# Mutating a minibinder against a DUF1428 protein

The target is a DUF1428 domain-containing protein from Bacillaceae.

Target sequence: MAHLLVYLYKIKPEAKEKFLEISAKTNKKFQEYGGVTEQIFKLSPSSKNYGISLIPEKLDVKEDEELWIGLLHFQSEEHVRITMEDFDSDKEVNELLNEFVAHVAPLDHILFGEFVSEHTTIKR

Starting binder sequence: SRRERAERRVRKLYDNYVDLVERYEAQRAAVASGADASPEAKQYLATLEKMVDGIDYKLQEAIEALEEAIEDEENAQ

Folding the sequences together gives this model.
């Protein structure tokens, strides 16, 4: 079953450059340990009204903040486990997290969820 | 081996834990002495405390996994 790890980041615009710098370095480690890349997107300004709630409204994103999403695609639960065991214990990754909380945003501005695909992949 | 990987994970997490505790203690001293008493410095200190708690939890889990790996090897002999 495919696994999708989702990170939501509330970032002030003045911290954007540092955020992206750390993200690029973090992705080198994801490549090293799991052969995966966190795909980073900034929330697009949108006025579309579909009658459903908007993410920034529910996450209390401030007017002086930007919302970013990071997506990590894994092939299985085991792929996540092997990758994250090495990633979470890496010294340089620990330093990048310290740098993030010192210069970008506090930890409570990062939201995390892990999603599991409930469908069968068909090869052609 | 499973045991060797568990041992390596414990060592790496322990080294990170020690480093993070040192950062926490340095920041705590700076705030307490007034060398860095800004609201930002106090928020950073609170964040470091949470990070120490988080890595301590991961380290405890890693130690338990190592104990299980050692026990499994001994039972297989």

Every structure and binding outcome here is predicted by computation rather than measured.

1. The first mutant puts arginine in place of Lys12, which sits on the binder's first helix and rests against the target's Ser89. It outperforms the starting design in silico and becomes the current lead. Arg12 keeps the Ser89 contact, forms salt bridges with the target's Asp86 and Asp90, and hydrogen-bonds to its Tyr33 and Asp86 backbone. The charge is unchanged, so the gain probably comes from arginine's longer reach and broad, hydrogen-donating tip.

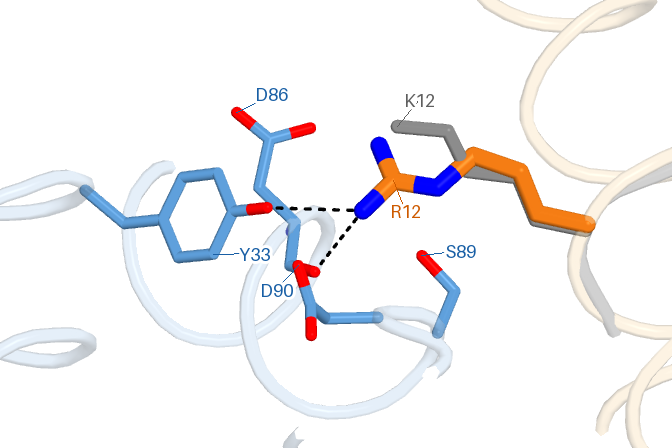
Arginine in place of Lys12, with the old side chain gray, the new one orange, and the target's Tyr33, Asp86, Ser89 and Asp90 blue. Here and below, any dashes link polar atoms that lie close in one sampled model; the description keeps to bonds found in a majority of the models.

2. Next comes tyrosine in place of Arg12, the residue engaging the target's Tyr33, Asp86, Ser89 and Asp90. This mutant underperforms the current lead in silico by a wide margin, and Arg12 stays. The prediction no longer places the binder with confidence, so there are no new contacts to inspect. A neutral ring is presumably a poor substitute for a positive charge between aspartates.

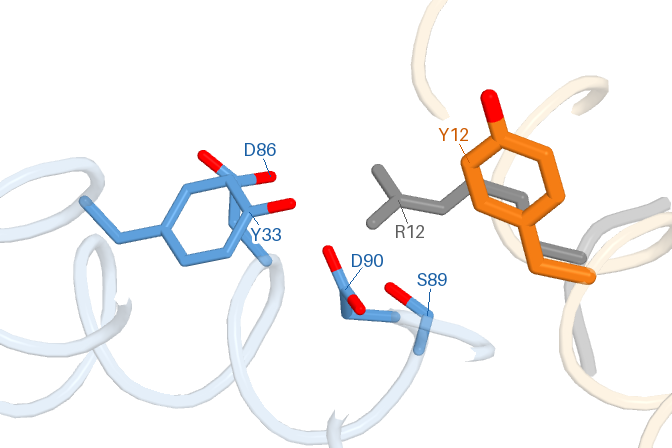
Tyrosine in place of Arg12, near the target's Tyr33, Asp86, Ser89 and Asp90.

3. On the binder's second helix, alanine goes in place of Gly54, which has no steady contact with the target. The mutant runs level with the current lead in silico and is not kept. Ala54 makes no steady contact either. Alanine generally suits a helix better than glycine does, but that brings no visible benefit here.

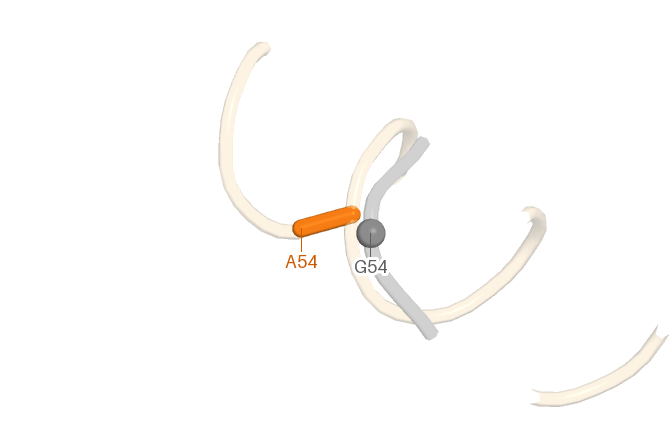
Alanine in place of Gly54, with no target residue close enough to show.

4. This mutant has phenylalanine in place of Arg9, a first-helix residue that lies against the target's Glu85, hydrogen-bonds to its backbone and pairs with Asp88. In silico it makes no real difference, and Arg9 remains. Phe9 leans on the target's Glu85 and Ser89, while the binder's Arg5 picks up salt bridges to Glu85 and Asp86. Those may offset the lost polar bonds and some packing that disappears elsewhere.

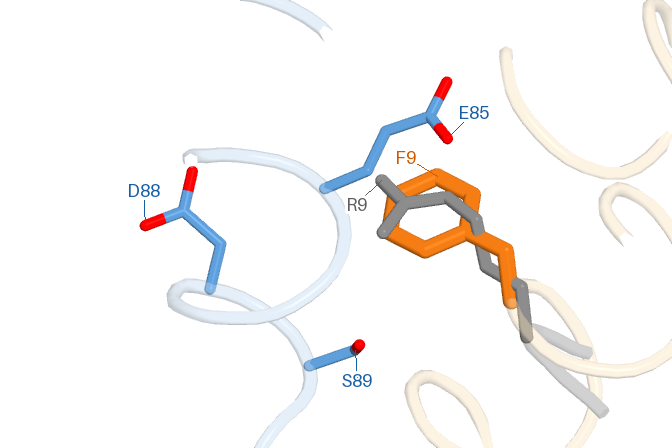
Phenylalanine in place of Arg9, beside the target's Glu85, Asp88 and Ser89.

5. Two mutations arrive together on the second helix: tryptophan in place of Gln43, which touches the target's Pro106, and threonine in place of Leu48, which only grazes its Asn98. The pair severely underperforms in silico and is dropped. No dependable binding arrangement emerges. Tryptophan could crowd the target's loop, or threonine could weaken the binder's helix, but this mutant cannot separate the two effects.

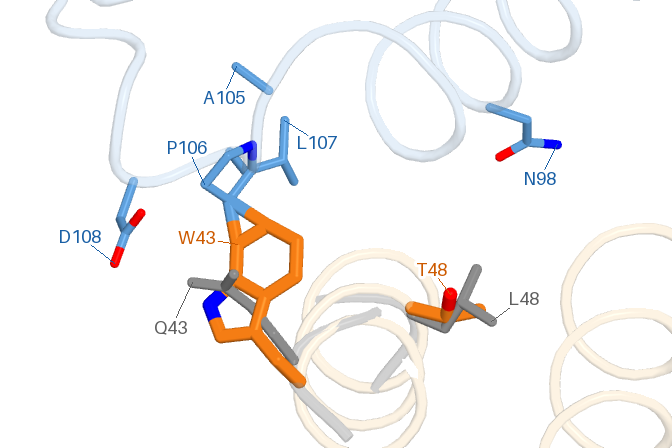
Tryptophan in place of Gln43 and threonine in place of Leu48, with the target's Asn98, Ala105, Pro106, Leu107 and Asp108.

6. Back on the first helix, tyrosine goes in place of Arg23, which forms a salt bridge with the target's Glu95 and lies along its Asn98. The mutant outperforms in silico and takes over as the current lead. Tyr23 gives up the salt bridge but still covers Asn98. Nearby, the binder's Asn16 gains a hydrogen bond to the target's Asp90 backbone, and its Asp19 pairs with the target's Lys91. A flat, rigid ring may seat this stretch better than a flexible arginine.

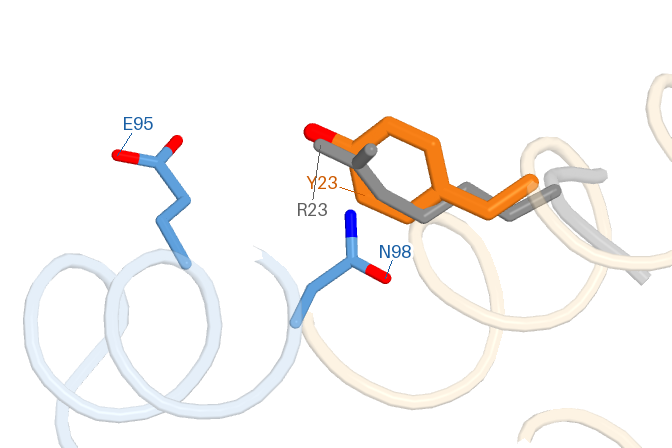
Tyrosine in place of Arg23, next to the target's Glu95 and Asn98.

7. The same position now receives aspartate in place of Tyr23, whose ring rests on the target's Asn98. In silico this mutant underperforms badly, so tyrosine stays. Asp23 does hydrogen-bond to Asn98, but the packing is gone, as is the bond from the binder's Asn16 to the target's Asp90 backbone. Aspartate is probably too small to cover this surface, and its negative charge may be unwelcome near the target's Glu95.

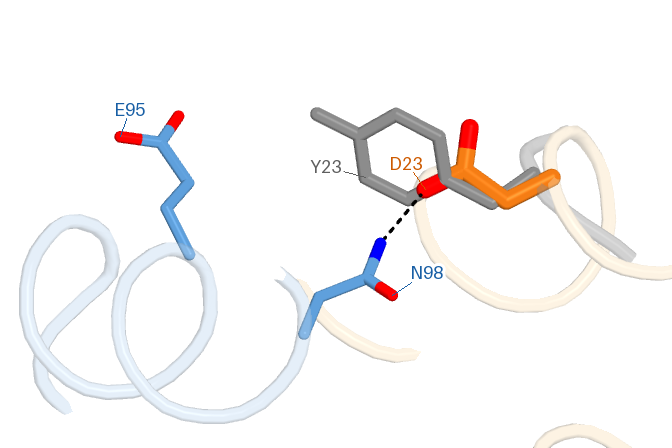
Aspartate in place of Tyr23, with the target's Glu95 and Asn98.

8. Here glutamate goes in place of both Tyr14 and Asp15, first-helix neighbors with no steady hold on the target. Together they outperform the current lead in silico, and both are carried forward. Neither glutamate makes a steady target contact, so the interface does not explain the gain. Glutamate favors helices more than aspartate does, which might help, but neither mutation can be credited alone.

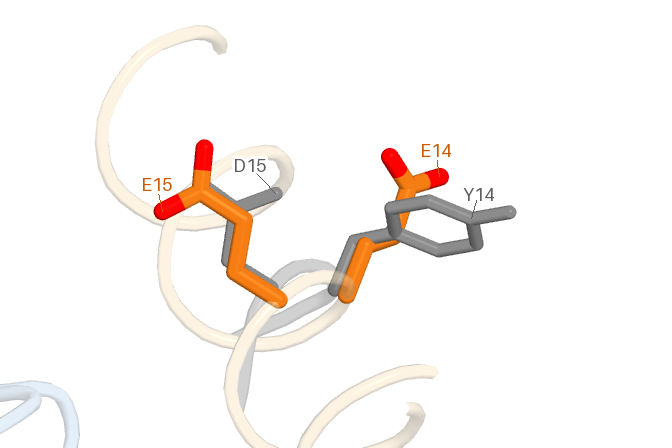
Glutamate in place of Tyr14 and Asp15, with no target residue within drawing range.

9. This mutant carries leucine in place of Tyr23, again changing the side chain that covers the target's Asn98. It underperforms in silico and is set aside. Leu23 still touches Asn98, and the binder's Met51 joins it there, but the binder's Tyr44 loses its hydrogen bond to that residue. With arginine, aspartate and leucine all trailing tyrosine, the site seems to favor a broad ring, perhaps with a polar tip, over hydrophobic bulk alone.

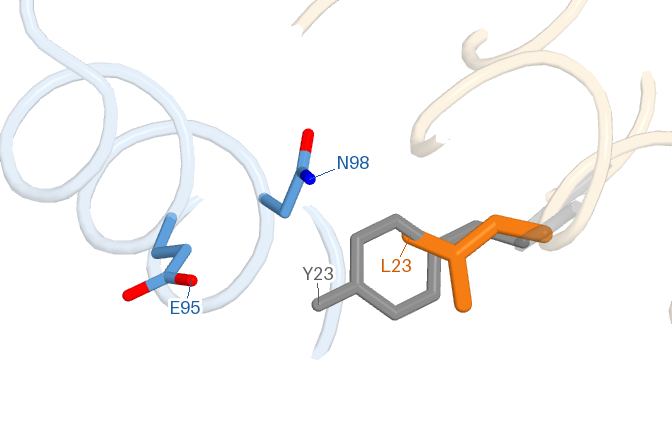
Leucine in place of Tyr23, alongside the target's Glu95 and Asn98.

10. On the second helix, aspartate goes in place of Thr47, which sits against the target's Val101 and Leu107. The result outperforms in silico, making this the current lead. Asp47 keeps both contacts, adds Pro106 and hydrogen-bonds to the Leu107 backbone. The binder's Lys50 now meets Leu107, while its Met51 trades that residue for Asn98. A charge looks odd among such nonpolar side chains, but an exposed backbone amide is a good partner for a carboxylate and probably explains the gain.

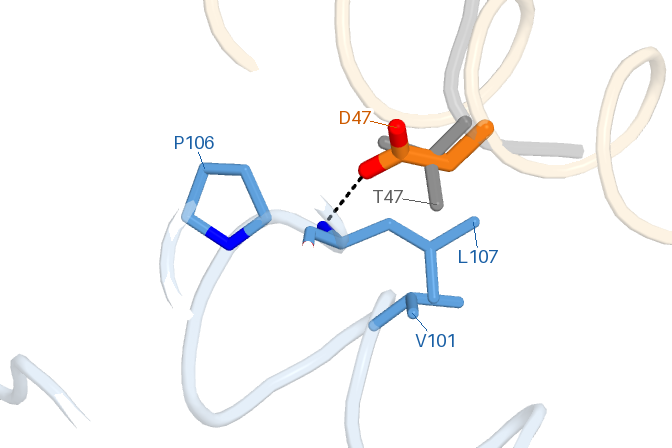
Aspartate in place of Thr47, by the target's Val101, Pro106 and Leu107.

11. Further along that helix comes leucine in place of Ile55, which just brushes the target's Asn94. The mutant matches the current lead in silico and is not adopted. Leu55 brushes Asn94 just as lightly. Moving the branch point of a similarly sized side chain apparently matters little at so marginal a contact.

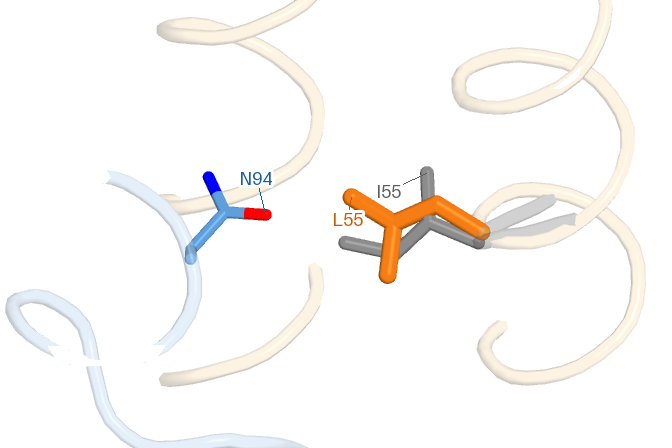
Leucine in place of Ile55, near the target's Asn94.

12. Near the start of the first helix, leucine goes in place of Arg5, which has no steady target contact in the current lead. In silico the two designs are about even, and Arg5 stays. Leu5 also fails to engage the target. Although arginine here reached the target's acidic residues in mutant 4, the current lead does not seem to rely on it.

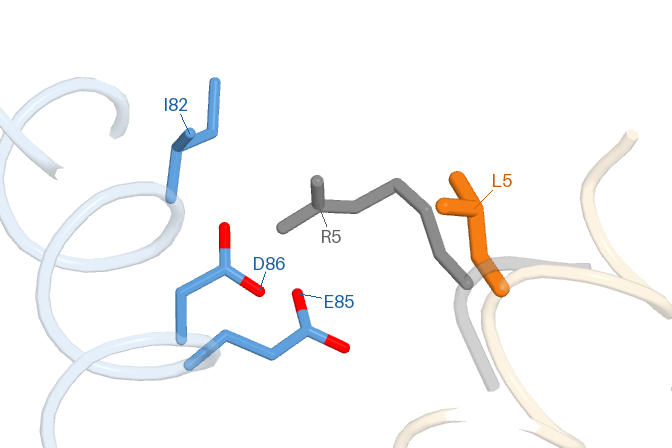
Leucine in place of Arg5, with the target's Ile82, Glu85 and Asp86.

13. This mutant combines glutamine in place of Arg12 with threonine in place of Lys58. Arg12 engages the target's Tyr33, Asp86, Ser89 and Asp90, while Lys58, on the second helix, forms a salt bridge with its Asp88. The combination underperforms in silico, and neither mutation is kept. Gln12 touches and hydrogen-bonds to Ser89 alone, and Thr58 has no steady contact. Removing positive charge from this acidic patch is the likely cost, though each mutation's share is unknown.

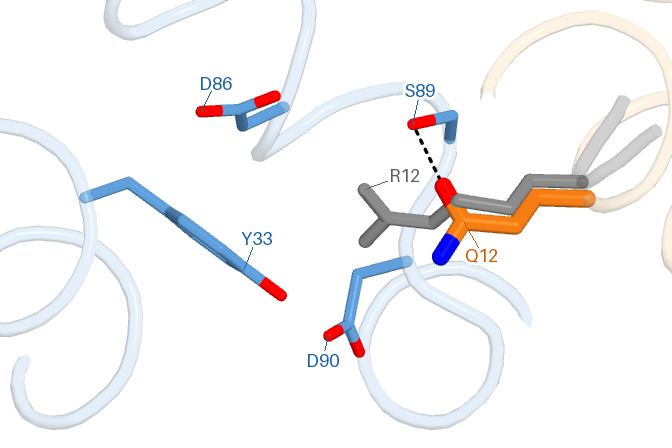
Glutamine in place of Arg12, with the target's Tyr33, Asp86, Ser89 and Asp90.

14. Now tyrosine goes in place of Leu48, the second-helix residue at the fringe of the target's Asn98. The mutant underperforms heavily in silico, leaving Leu48 in the current lead. Tyr48 makes fuller contact with Asn98, but the binder's Arg12 loses its bond to the target's Ser89 backbone, and its Asn16 comes off the target's Asn94. The larger ring may shift the first helix out of position. Since the mutant containing Thr48 also fared badly, leucine may be a particularly close fit here.

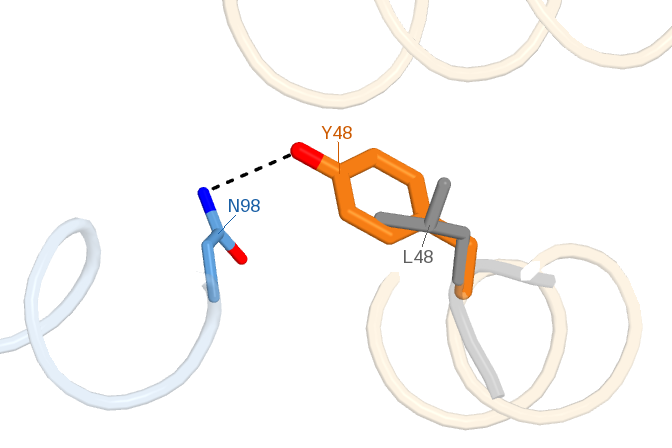
Tyrosine in place of Leu48, next to the target's Asn98.

15. The next pair is threonine in place of Arg9 and tyrosine in place of Arg12. Between them, these arginines reach the target's Tyr33, Glu85, Asp86, Asp88, Ser89 and Asp90. In silico the mutant underperforms, and both arginines are retained. Thr9 merely touches Glu85 and Tyr12 merely touches Ser89, while the binder's Arg8 loses its salt bridge to Asp86. A new bond from the binder's Arg5 to the target's Ile82 backbone does not compensate. Mutant 2 makes Tyr12 the stronger suspect, although Thr9 is never tested alone.

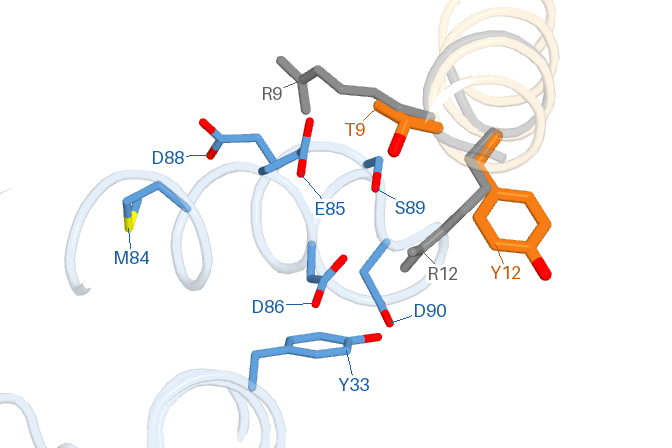
Threonine in place of Arg9 and tyrosine in place of Arg12, with the target's Tyr33, Met84, Glu85, Asp86, Asp88, Ser89 and Asp90.

16. In the middle of the first helix, threonine goes in place of Asn16, which hydrogen-bonds to the target's Ser89 backbone and rests on its Asn94. The mutant holds even in silico, and the current lead is unchanged. Thr16 reproduces both contacts, although the binder's Arg12 rearranges and loses its salt bridge to the target's Asp86. Another small, neutral hydrogen-bond donor seems able to do asparagine's job.

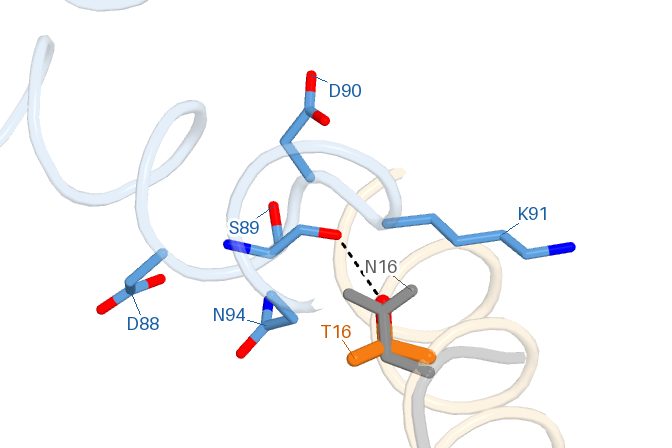
Threonine in place of Asn16, among the target's Asp88, Ser89, Asp90, Lys91 and Asn94.

17. Another mutant places glutamate in place of Asn16, the same link to the target's Ser89 backbone and Asn94. This one underperforms in silico and is discarded. Glu16 lies against the target's Lys91 and Asn94 but loses the backbone bond. The binder's Tyr23 and Met51 also slip off the target's Asn98 and Val101, respectively. Unlike asparagine and threonine, charged glutamate cannot donate a hydrogen bond to a backbone carbonyl, and it may be repelled by the nearby aspartates.

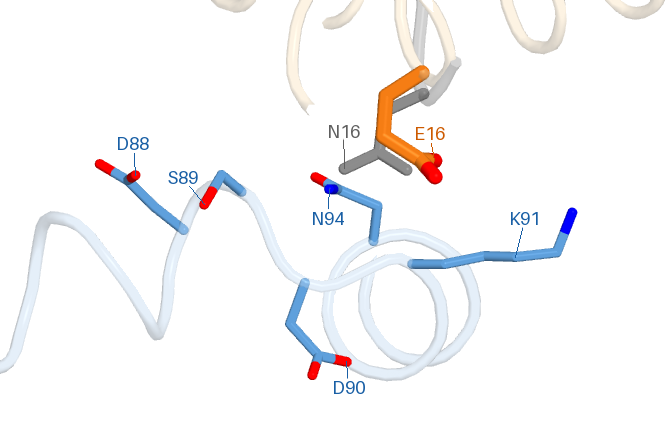
Glutamate in place of Asn16, among the target's Asp88, Ser89, Asp90, Lys91 and Asn94.

18. This mutant has alanine in place of Glu4 on the first helix and arginine in place of Glu71 on the second. Neither glutamate steadily touches the target. The pair performs on a par with the current lead in silico and is not carried forward. The new residues stay clear of the target too, suggesting that extra positive charge does little away from the interface.

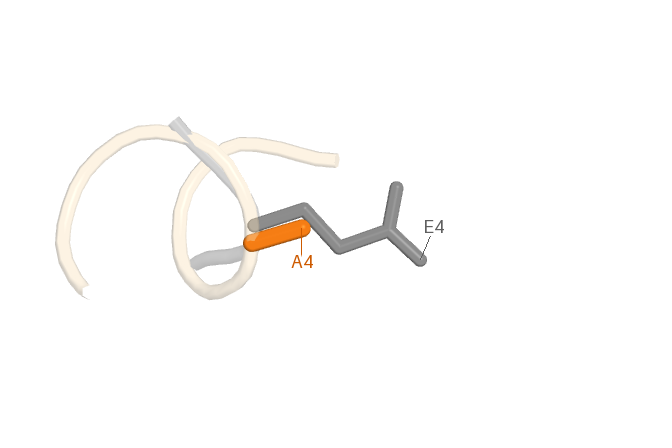
Alanine in place of Glu4, with no target residue near enough to appear.

The best design overall is mutant 10, which carries Arg12, Glu14, Glu15, Tyr23 and Asp47. It far outperforms the starting design in silico, and its interface is predicted with confidence.

Final binder sequence: SRRERAERRVRRLEENYVDLVEYYEAQRAAVASGADASPEAKQYLADLEKMVDGIDYKLQEAIEALEEAIEDEENAQ

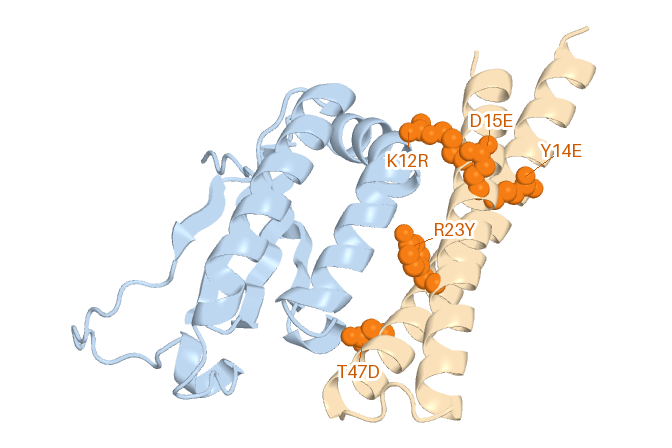
The final complex, with the target pale blue, the binder pale orange, and side chains that differ from the start shown as orange spheres.

What does this target want from a binder? The predictions favor positive side chains facing its acidic patch of Asp86, Asp88 and Asp90. Arginine at binder position 12 is the clearest preference, supported by salt bridges from Arg8, Arg9 and Lys58, although position 9 also accepts phenylalanine. Position 16 suits a small, neutral donor, asparagine or threonine, aimed at the target's Ser89 backbone.

Further along, the predictions favor tyrosine at binder position 23, which in the final model covers the target's Glu95 and Asn98 and hydrogen-bonds to Glu95. The binder's Tyr44 and Met51 supply packing around the target's Val101, and aspartate is preferred to threonine at position 47, where it reaches the target's Leu107 backbone. The glutamates at binder positions 14 and 15 help as a pair, for reasons the contacts leave open.

The predictions argue against tyrosine at binder position 12, stripping the charge from positions 12 and 58 together, glutamate at 16, and aspartate or leucine at 23. They also favor leaving Leu48 alone, since tyrosine there, or threonine combined with Trp43, carries a large predicted cost.